Side-chain changes in a nanobody designed against a Natrialbaceae protein

The target is a carboxypeptidase regulatory-like domain-containing protein from Natrialbaceae.

Target sequence: MRVVRSLTLEAATTEATVGDPVTVRVTDDFGRPIEGAVVTSESITAWTDERGRCQITFHTPGFRTLKAARSPGERVAYRSARATLRVVPEGRVPLARRIG

Starting nanobody, numbered sequentially along the chain: DVQLVESGGGLVQPGGSLRLSCAASGFTSSLNEMGWFRQAPGKEREFIGSIDVADDEAFYAVSEKGRFTISRDNSKNTLYLQMNSLRPEDTAVYYCAAKGGKNDYDWTYWGQGTLVTVSS

Backbone model:
Amino acid sequence: MRVVRSLTLEAATTEATVGDPVTVRVTDDFGRPIEGAVVTSESITAWTDERGRCQITFHTPGFRTLKAARSPGERVAYRSARATLRVVPEGRVPLARRIG
Amino acid sequence: DVQLVESGGGLVQPGGSLRLSCAASGFTSSLNEMGWFRQAPGKEREFIGSIDVADDEAFYAVSEKGRFTISRDNSKNTLYLQMNSLRPEDTAVYYCAAKGGKNDYDWTYWGQGTLVTVSS
């Protein structure tokens, strides 16, 4: 029997820009970084390293869904996670910079 | 051997701002990560975001809508949470937490919490 852990999607930004890499981290429900998780969005795929981190670069603006999943281990299975990240167009100064 | 003390909570009107502080004391050189959680009455504890102490890289729950900013003052061993555009649903006890020690994957250290009430 495997113990089930939930995955959590974390990001270094609350808003991404087309063309700029975003660092994403995957942890479990105890805060442990999860190596070997796959993070997908659209046709983009990235795998987390030993610190639970990967980079994703978006090619289109809009609200983009990130999905994280991990193959089960000998004693642990993982419940996948989804979250939505706002992606803004490339090529101009973001309005957030001008406001704050 | 690490103590975390939150401060800065209180009553604030909707739309207002508040800055929470978390002072760390004791064997703070062992800390690897510091972060913020909150718990509203009757709800599960919710991760807000954290800072990796080694490189000062902040991570936020992807569901976080960008109204909160985490920062750290290494010279004072102090973690901050800047909260803007506060809404009544942000009413909660806010907790500072830290990872450290030999097996430092878990949130081992916790403060007692500081209450934030958003109400007119």

All structures and effects on binding are computed estimates, untested by experiment.

The first round puts tryptophan in place of Tyr105, a residue in the binder's CDR3 that rests against target Arg32 and Pro33. In the predictions, this change seems favorable to binding, and the variant becomes the incumbent, the design on which further changes are made. Tryptophan keeps the same partners, and its broader ring probably covers them more fully in this version of the loop.

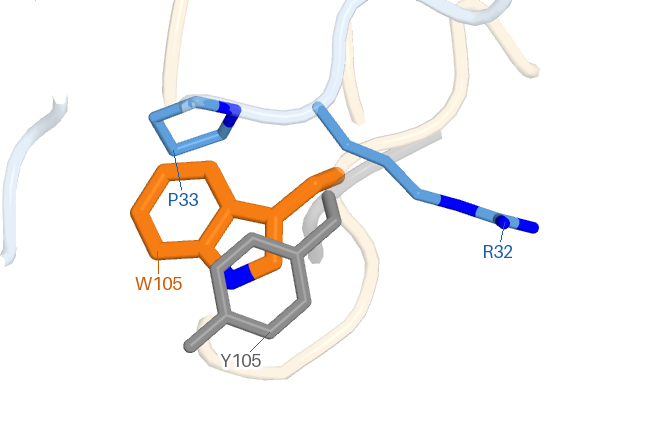
Tryptophan (orange) in place of binder Tyr105 (gray), with target Arg32 and Pro33 (blue). Each close-up shows one of several predicted models, with close polar atoms joined by dashes; only those that persist from model to model count as bonds in the text.

The second round alters CDR2, with glycine in place of Ala54, isoleucine in place of Glu57 and threonine in place of Ala58. In the incumbent, Ala54 has no lasting contact, Glu57 grazes target Ala12, Thr23 and Arg53, and Ala58 grazes target Ala11 and Ala12. For this combination, predicted binding is higher, and all three changes are carried forward. Gly54 makes no stable contact and the other two remain peripheral, so the contacts do not explain the gain.

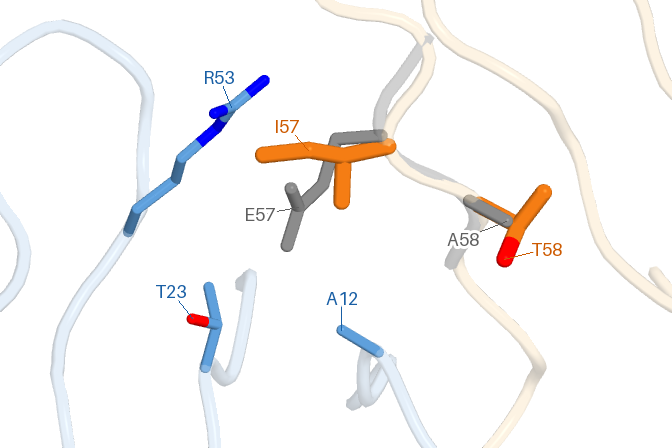
Isoleucine and threonine in place of binder Glu57 and Ala58, near target Ala12, Thr23 and Arg53.

The third round places serine at Lys102 and tyrosine at both Trp105 and Trp107 in CDR3. Lys102 has no regular partner, Trp105 lies against target Arg32 and Pro33, and Trp107 brushes target Phe30 and Gly31. This binder is a weaker predicted hit than the incumbent and is set aside. Tyr107 settles against Gly31, but Tyr105 only skims its neighbors. That looser fit may contribute, in agreement with the first round.

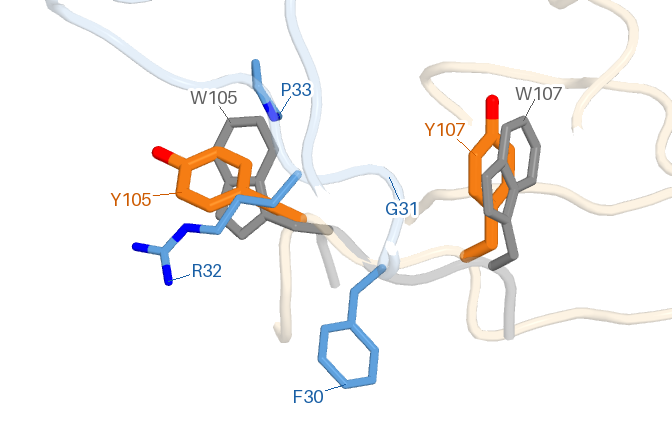
Tyrosines in place of binder Trp105 and Trp107, with target Phe30 through Pro33.

The fourth round puts arginine in place of Glu33 in CDR1, with isoleucine for Asp55 and leucine for Phe59 in CDR2. Glu33 forms a salt bridge with target Arg25, and Asp55 with target Arg51 and Arg53, while Phe59 covers a target patch of Glu10, Ala11, Ala12, Thr23, Arg25 and Arg53. The mutant's predicted binding is greatly diminished, and the incumbent stays. No reliable bound arrangement emerges, plausibly because acids facing the target's arginines are removed and a repelling charge is added.

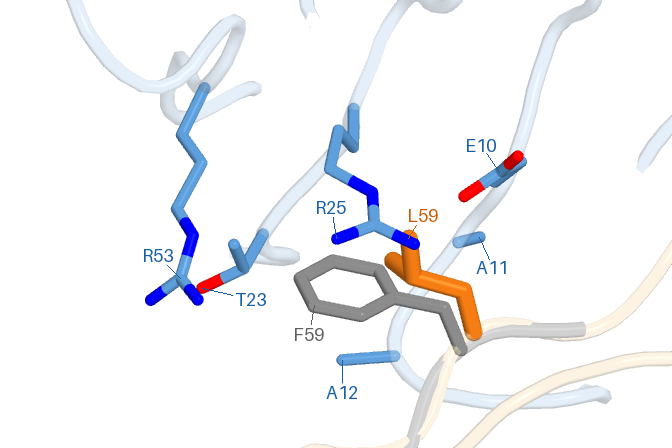
Leucine in place of binder Phe59, overlaid on the earlier pose, with target Glu10 through Ala12, Thr23, Arg25 and Arg53.

The fifth round brings tyrosine in place of Asp55, tryptophan in place of Thr58 and glutamine in place of Trp105. On the target, the old residues respectively pair with Arg51 and Arg53, graze Ala11 and Ala12, and cover Arg32 and Pro33. Where these changes are made, modeled affinity falls steeply, and none is kept. The binder's placement becomes uncertain. Lost charge pairing, crowding at position 58 or the missing ring at 105 could each contribute.

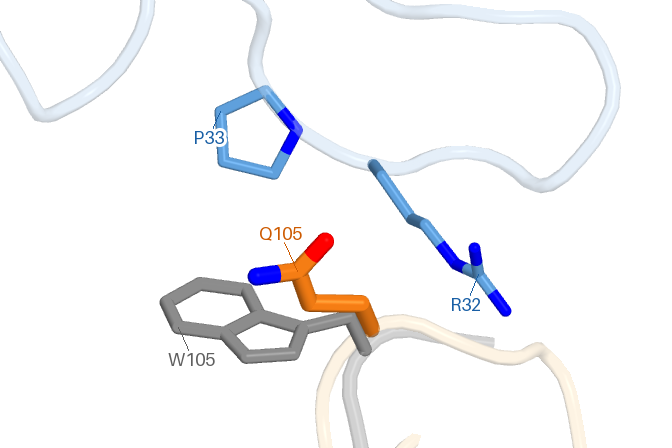
Glutamine in place of binder Trp105, overlaid on the earlier pose, with target Arg32 and Pro33.

The sixth round tries aspartate in place of Glu33, methionine in place of Phe59 and phenylalanine in place of Trp105. These positions meet the target at Arg25, the patch around Thr23, and Arg32 and Pro33, respectively. Computed binding afterward is far worse than that of the incumbent, which is retained. The complex cannot be modeled with confidence. Since charge and hydrophobic character are conserved, side-chain reach and shape appear to matter too.

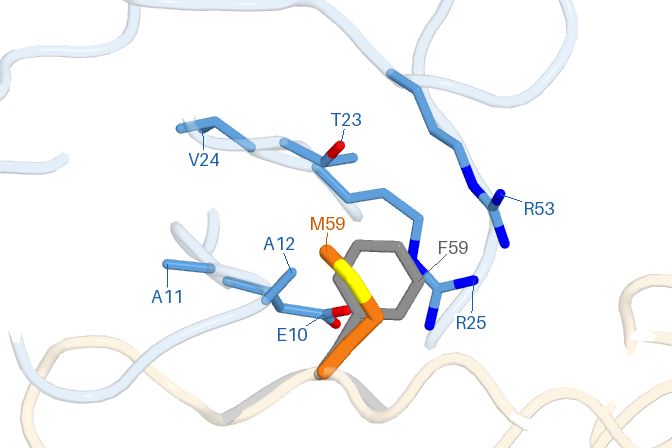
Methionine in place of binder Phe59, with target Glu10 through Ala12, Thr23 through Arg25, and Arg53.

The seventh round puts tryptophan in place of Asp52, tyrosine in place of Trp105 and valine in place of Asp106. Asp52 in CDR2 pairs with target Arg51 and Arg53, while Asp106 in CDR3 pairs with target Arg32, which Trp105 also touches. The set seems strongly unfavorable to predicted binding and is dropped. No dependable complex results, perhaps because hydrophobic groups cannot offset the arginines' charge as the acids do.

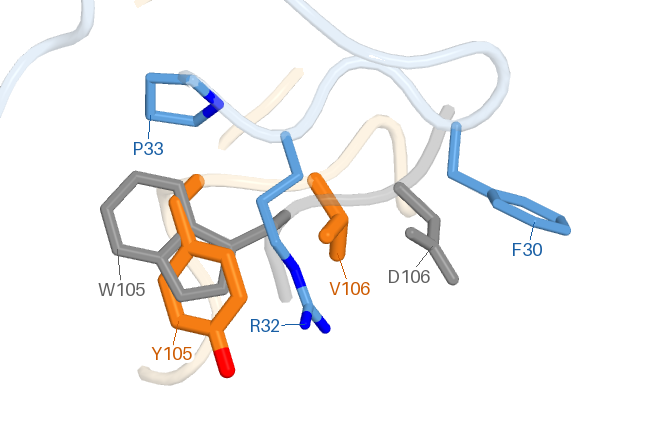
Tyrosine and valine in place of binder Trp105 and Asp106, with target Phe30, Arg32 and Pro33.

The eighth round introduces lysine in place of Glu33, leucine in place of Phe59 and isoleucine in place of Asp106. The acids pair with target Arg25 and Arg32, and the ring covers the target's Thr23 patch. For this variant, expected binding is much lower, and the incumbent stands. Its bound position is unresolved, though a positive charge facing Arg25 is a likely liability, as in the fourth round.

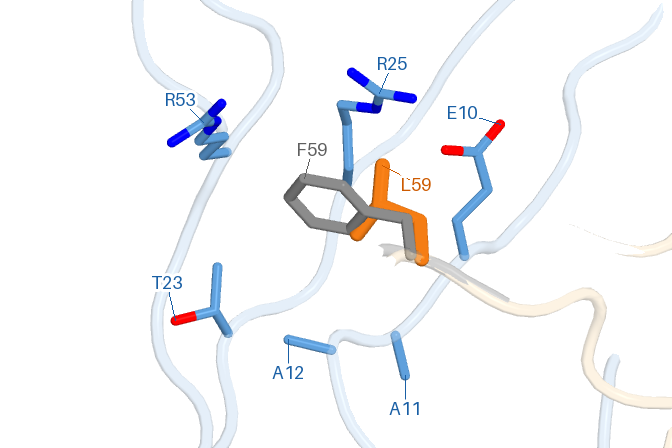
Leucine in place of binder Phe59, superimposed on the earlier pose, with target Glu10 through Ala12, Thr23, Arg25 and Arg53.

The ninth round tests leucine alone in place of Lys99. This CDR3 lysine sits near the like charge of target Arg25 and hydrogen bonds to the backbone of target Gly31. The binder with leucine is a weaker predicted hit than the incumbent, so lysine stays. Leu99 meets target Pro33, and the nanobody shifts. Its framework residues Phe37 and Arg45 reach target Phe30, while its Phe47 leaves target Glu10 for Gly31. Binder Phe59 loses target Arg53, and binder Tyr60 loses its backbone hydrogen bond with target Ala11. The lysine's hydrogen bond may therefore hold the binder in register, outweighing the nearby repulsion.

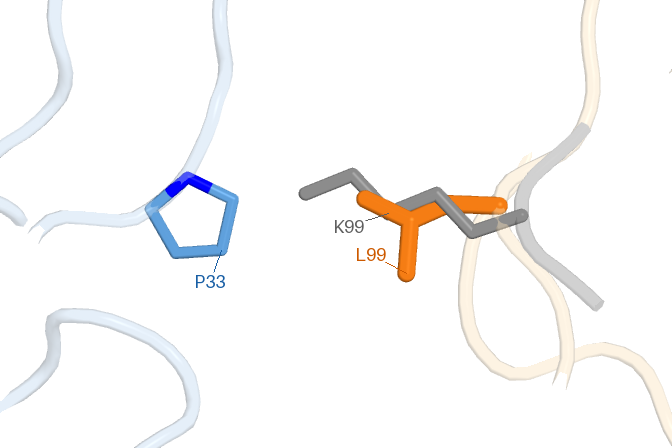
Leucine in place of binder Lys99 beside target Pro33, with the old binder overlaid on the new pose.

The tenth round puts arginine in place of Asp55, proline in place of Phe59 and asparagine in place of Asp106. Their target partners are Arg51 and Arg53, the Thr23 patch, and Arg32. The mutant's computed binding is sharply diminished, and it is discarded. With no trustworthy structure, the causes are conjectural: arginine may repel the target's arginines, and proline may distort the binder backbone beside Tyr60.

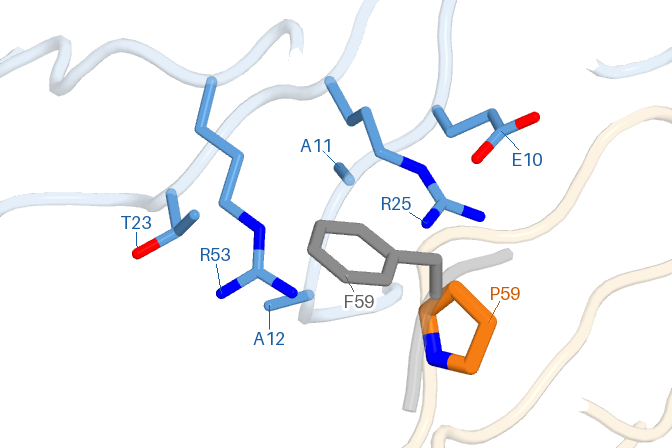
Proline in place of binder Phe59, overlaid on the earlier pose, with target Glu10 through Ala12, Thr23, Arg25 and Arg53.

The eleventh round combines aspartate in place of Glu33, tyrosine in place of Asp55 and phenylalanine in place of Ile57. The old acids engage target Arg25, Arg51 and Arg53, while Ile57 lightly contacts target Ala12 and Arg53. Where these changes are made, predicted affinity drops heavily, leaving the incumbent in place. No clear binding mode is found. A shorter acid may reach Arg25 poorly, and the added rings offer Arg53 no countercharge.

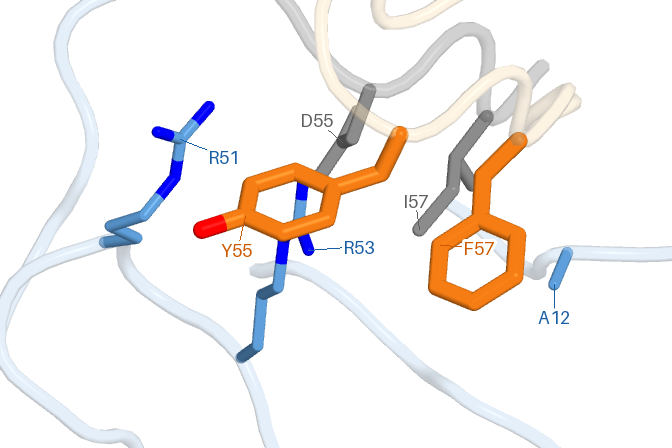
Tyrosine and phenylalanine in place of binder Asp55 and Ile57, with target Ala12, Arg51 and Arg53.

The twelfth round tests only aspartate in place of Phe59, whose ring spans target Glu10 through Ala12, Thr23, Arg25 and Arg53. The change seems highly unfavorable to modeled binding and is rejected. It is enough by itself to leave the complex ill defined. Despite the nearby arginines, this site probably needs a broad nonpolar face, and a small acid may also be repelled by Glu10.

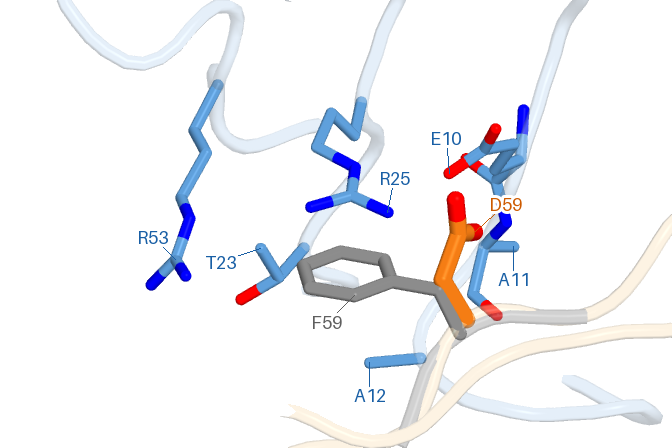
Aspartate in place of binder Phe59, overlaid on the earlier pose, with target Glu10 through Ala12, Thr23, Arg25 and Arg53.

The thirteenth round puts arginine in place of Ser50 in CDR2, serine in place of Asp52 and asparagine in place of Lys99. Ser50 hydrogen bonds to target Arg25, Asp52 pairs with target Arg51 and Arg53, and Lys99 bonds to target Gly31. For these changes, predicted binding is far lower, and none is adopted. The binder cannot be placed reliably, possibly because CDR2 gains a positive charge and loses a negative one opposite a basic surface.

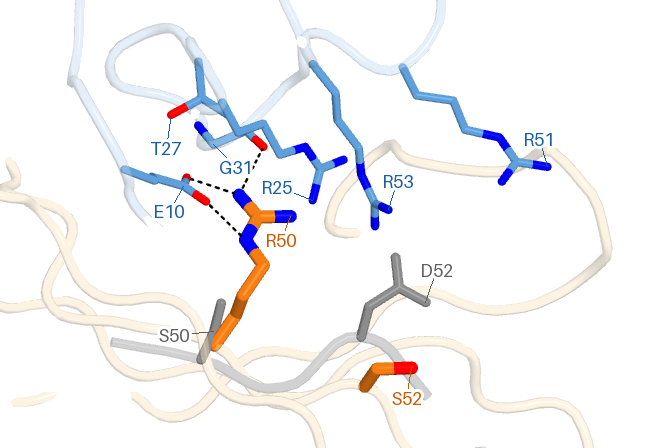
Arginine and serine in place of binder Ser50 and Asp52, with target residues including Arg25, Arg51 and Arg53.

The fourteenth round brings histidine in place of Glu33, glutamate in place of Asp55 and asparagine in place of Asp106. Between them, the original acids form salt bridges with target Arg25, Arg51, Arg53 and Arg32. This binder is a much weaker predicted hit, so the incumbent continues. Its docking is uncertain, but a longer acid at position 55 apparently cannot make up for the charges removed elsewhere, and may itself fit poorly.

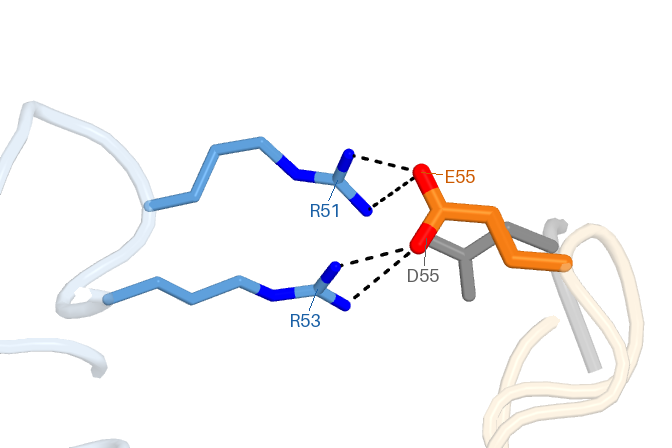
Glutamate in place of binder Asp55, with target Arg51 and Arg53.

The fifteenth round tries tyrosine in place of Phe59, glutamine in place of Lys99 and threonine in place of Trp107. On the target, the old residues cover the Thr23 patch, bond to Gly31, and brush Phe30 and Gly31, respectively. The mutant's expected binding is severely diminished, and it is not retained. No convincing complex forms, so any cost of the added hydroxyl cannot be separated from that of the CDR3 changes.

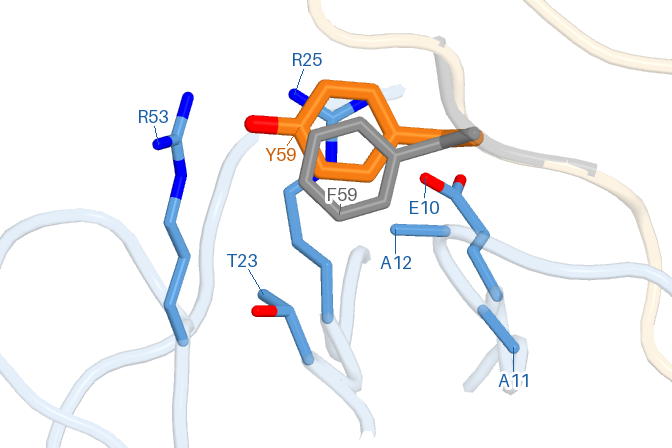
Tyrosine in place of binder Phe59, overlaid on the earlier pose, with target Glu10 through Ala12, Thr23, Arg25 and Arg53.

The sixteenth round revisits those same contacts, with methionine in place of Phe59, asparagine in place of Lys99 and methionine in place of Trp107. Predicted binding after these changes is far worse than that of the incumbent, which remains. The bound geometry is again undetermined. The single changes in the ninth and twelfth rounds suggest that positions 99 and 59 could both be responsible.

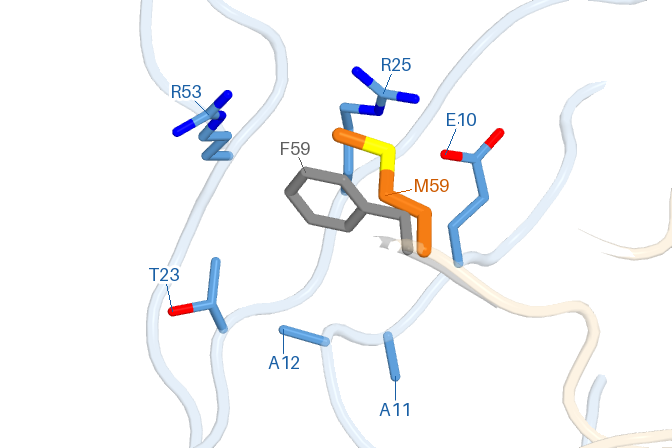
Methionine in place of binder Phe59, overlaid on the earlier pose, with target Glu10 through Ala12, Thr23, Arg25 and Arg53.

The seventeenth round puts leucine in place of Val53, tyrosine in place of Trp105 and glutamate in place of Asp106. Val53 in CDR2 has no stable contact, Trp105 covers target Arg32 and Pro33, and Asp106 pairs with that arginine. Together the changes seem strongly favorable to predicted binding, and the variant becomes the incumbent. Glu106 keeps the salt bridge and also lies against target Phe30 and Arg32. Tyr105 rests on Pro33, and backbone hydrogen bonds now join it to Arg32 and binder Trp107 to Phe30. Leu53 gains no partner. Since tyrosine alone fares worse than tryptophan in the first round, the longer acid may be what lets the loops align, although no variant isolates it.

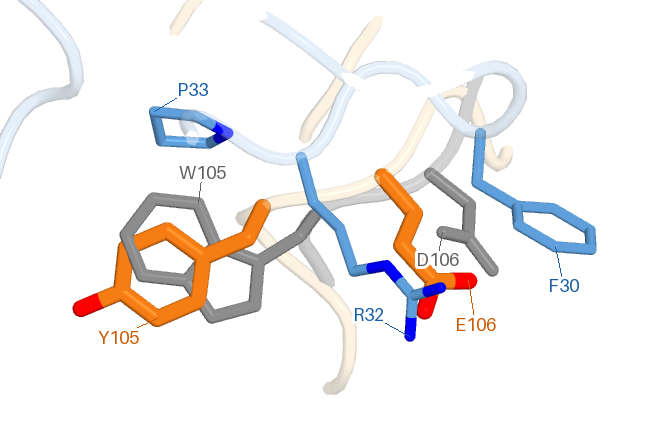
Tyrosine and glutamate in place of binder Trp105 and Asp106, with target Phe30, Arg32 and Pro33.

The eighteenth round alters CDR3 with serine in place of Gly100, proline in place of Asp104 and aspartate in place of Glu106. Only Glu106 steadily engages the target, at Phe30 and Arg32. For this set, computed binding is far lower, and the incumbent is kept. Ser100 finds no partner and Pro104 grazes target Pro33. Asp106 retains just the salt bridge, while binder Trp107 loses its backbone bond to Phe30 and binder Lys99 no longer nestles against target Gly31. This supports a role for glutamate's length, though the other changes could also reshape the loop.

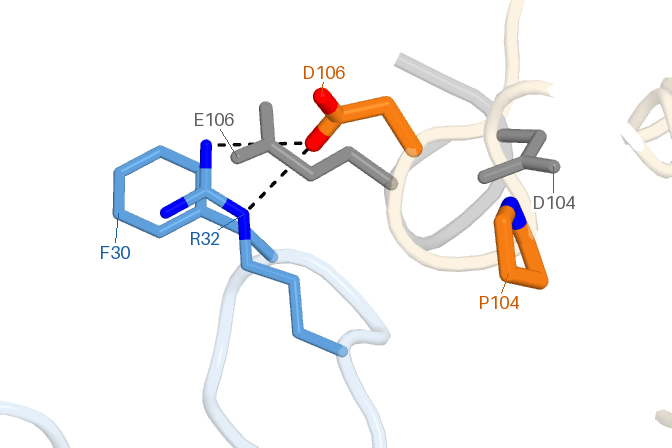
Aspartate and proline in place of binder Glu106 and Asp104, with target Phe30 and Arg32.

The best design overall comes from the seventeenth round and is predicted to bind far better than the start, with a confidently modeled interface. It carries Leu53, Gly54, Ile57, Thr58 and Glu106, with position 105 back at tyrosine.

Final sequence: DVQLVESGGGLVQPGGSLRLSCAASGFTSSLNEMGWFRQAPGKEREFIGSIDLGDDITFYAVSEKGRFTISRDNSKNTLYLQMNSLRPEDTAVYYCAAKGGKNDYEWTYWGQGTLVTVSS

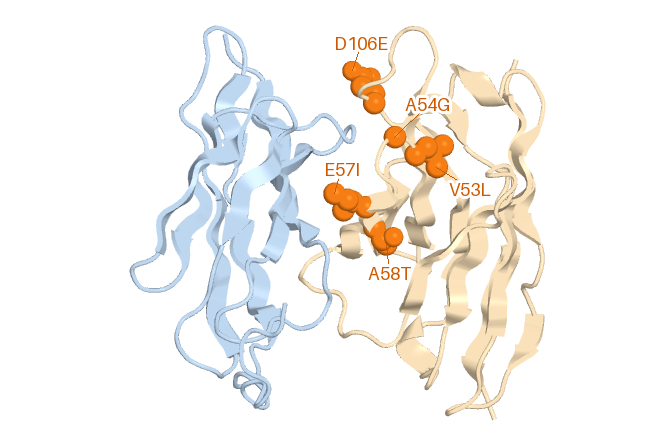
The final complex, with the target pale blue, the binder pale orange and side chains that differ from the start as orange spheres.

Against this target, the predictions favor a binder that meets arginines with acids: Glu33 for target Arg25, supported by a hydrogen bond from binder Ser50, Asp52 and Asp55 for the target's Arg51 and Arg53 site, and Glu106 for target Arg32. They favor phenylalanine at binder position 59, beside framework residues that are never varied here, with Phe47 against target Glu10, and Tyr60 and Val62 bonded through their backbones to target Ala11 and Leu9. In CDR3 they favor lysine at 99, an aromatic ring at 105 and, in company with Tyr105 and Trp107, the longer acid at 106, an arrangement that pairs the backbone with the target loop from Phe30 to Pro33. They disfavor an acid at 59 and leucine at 99. On the less direct evidence of combined changes, they also disfavor other replacements of Phe59, shortening Glu33, and putting neutral or positive side chains where the binder's acids form salt bridges in the final complex.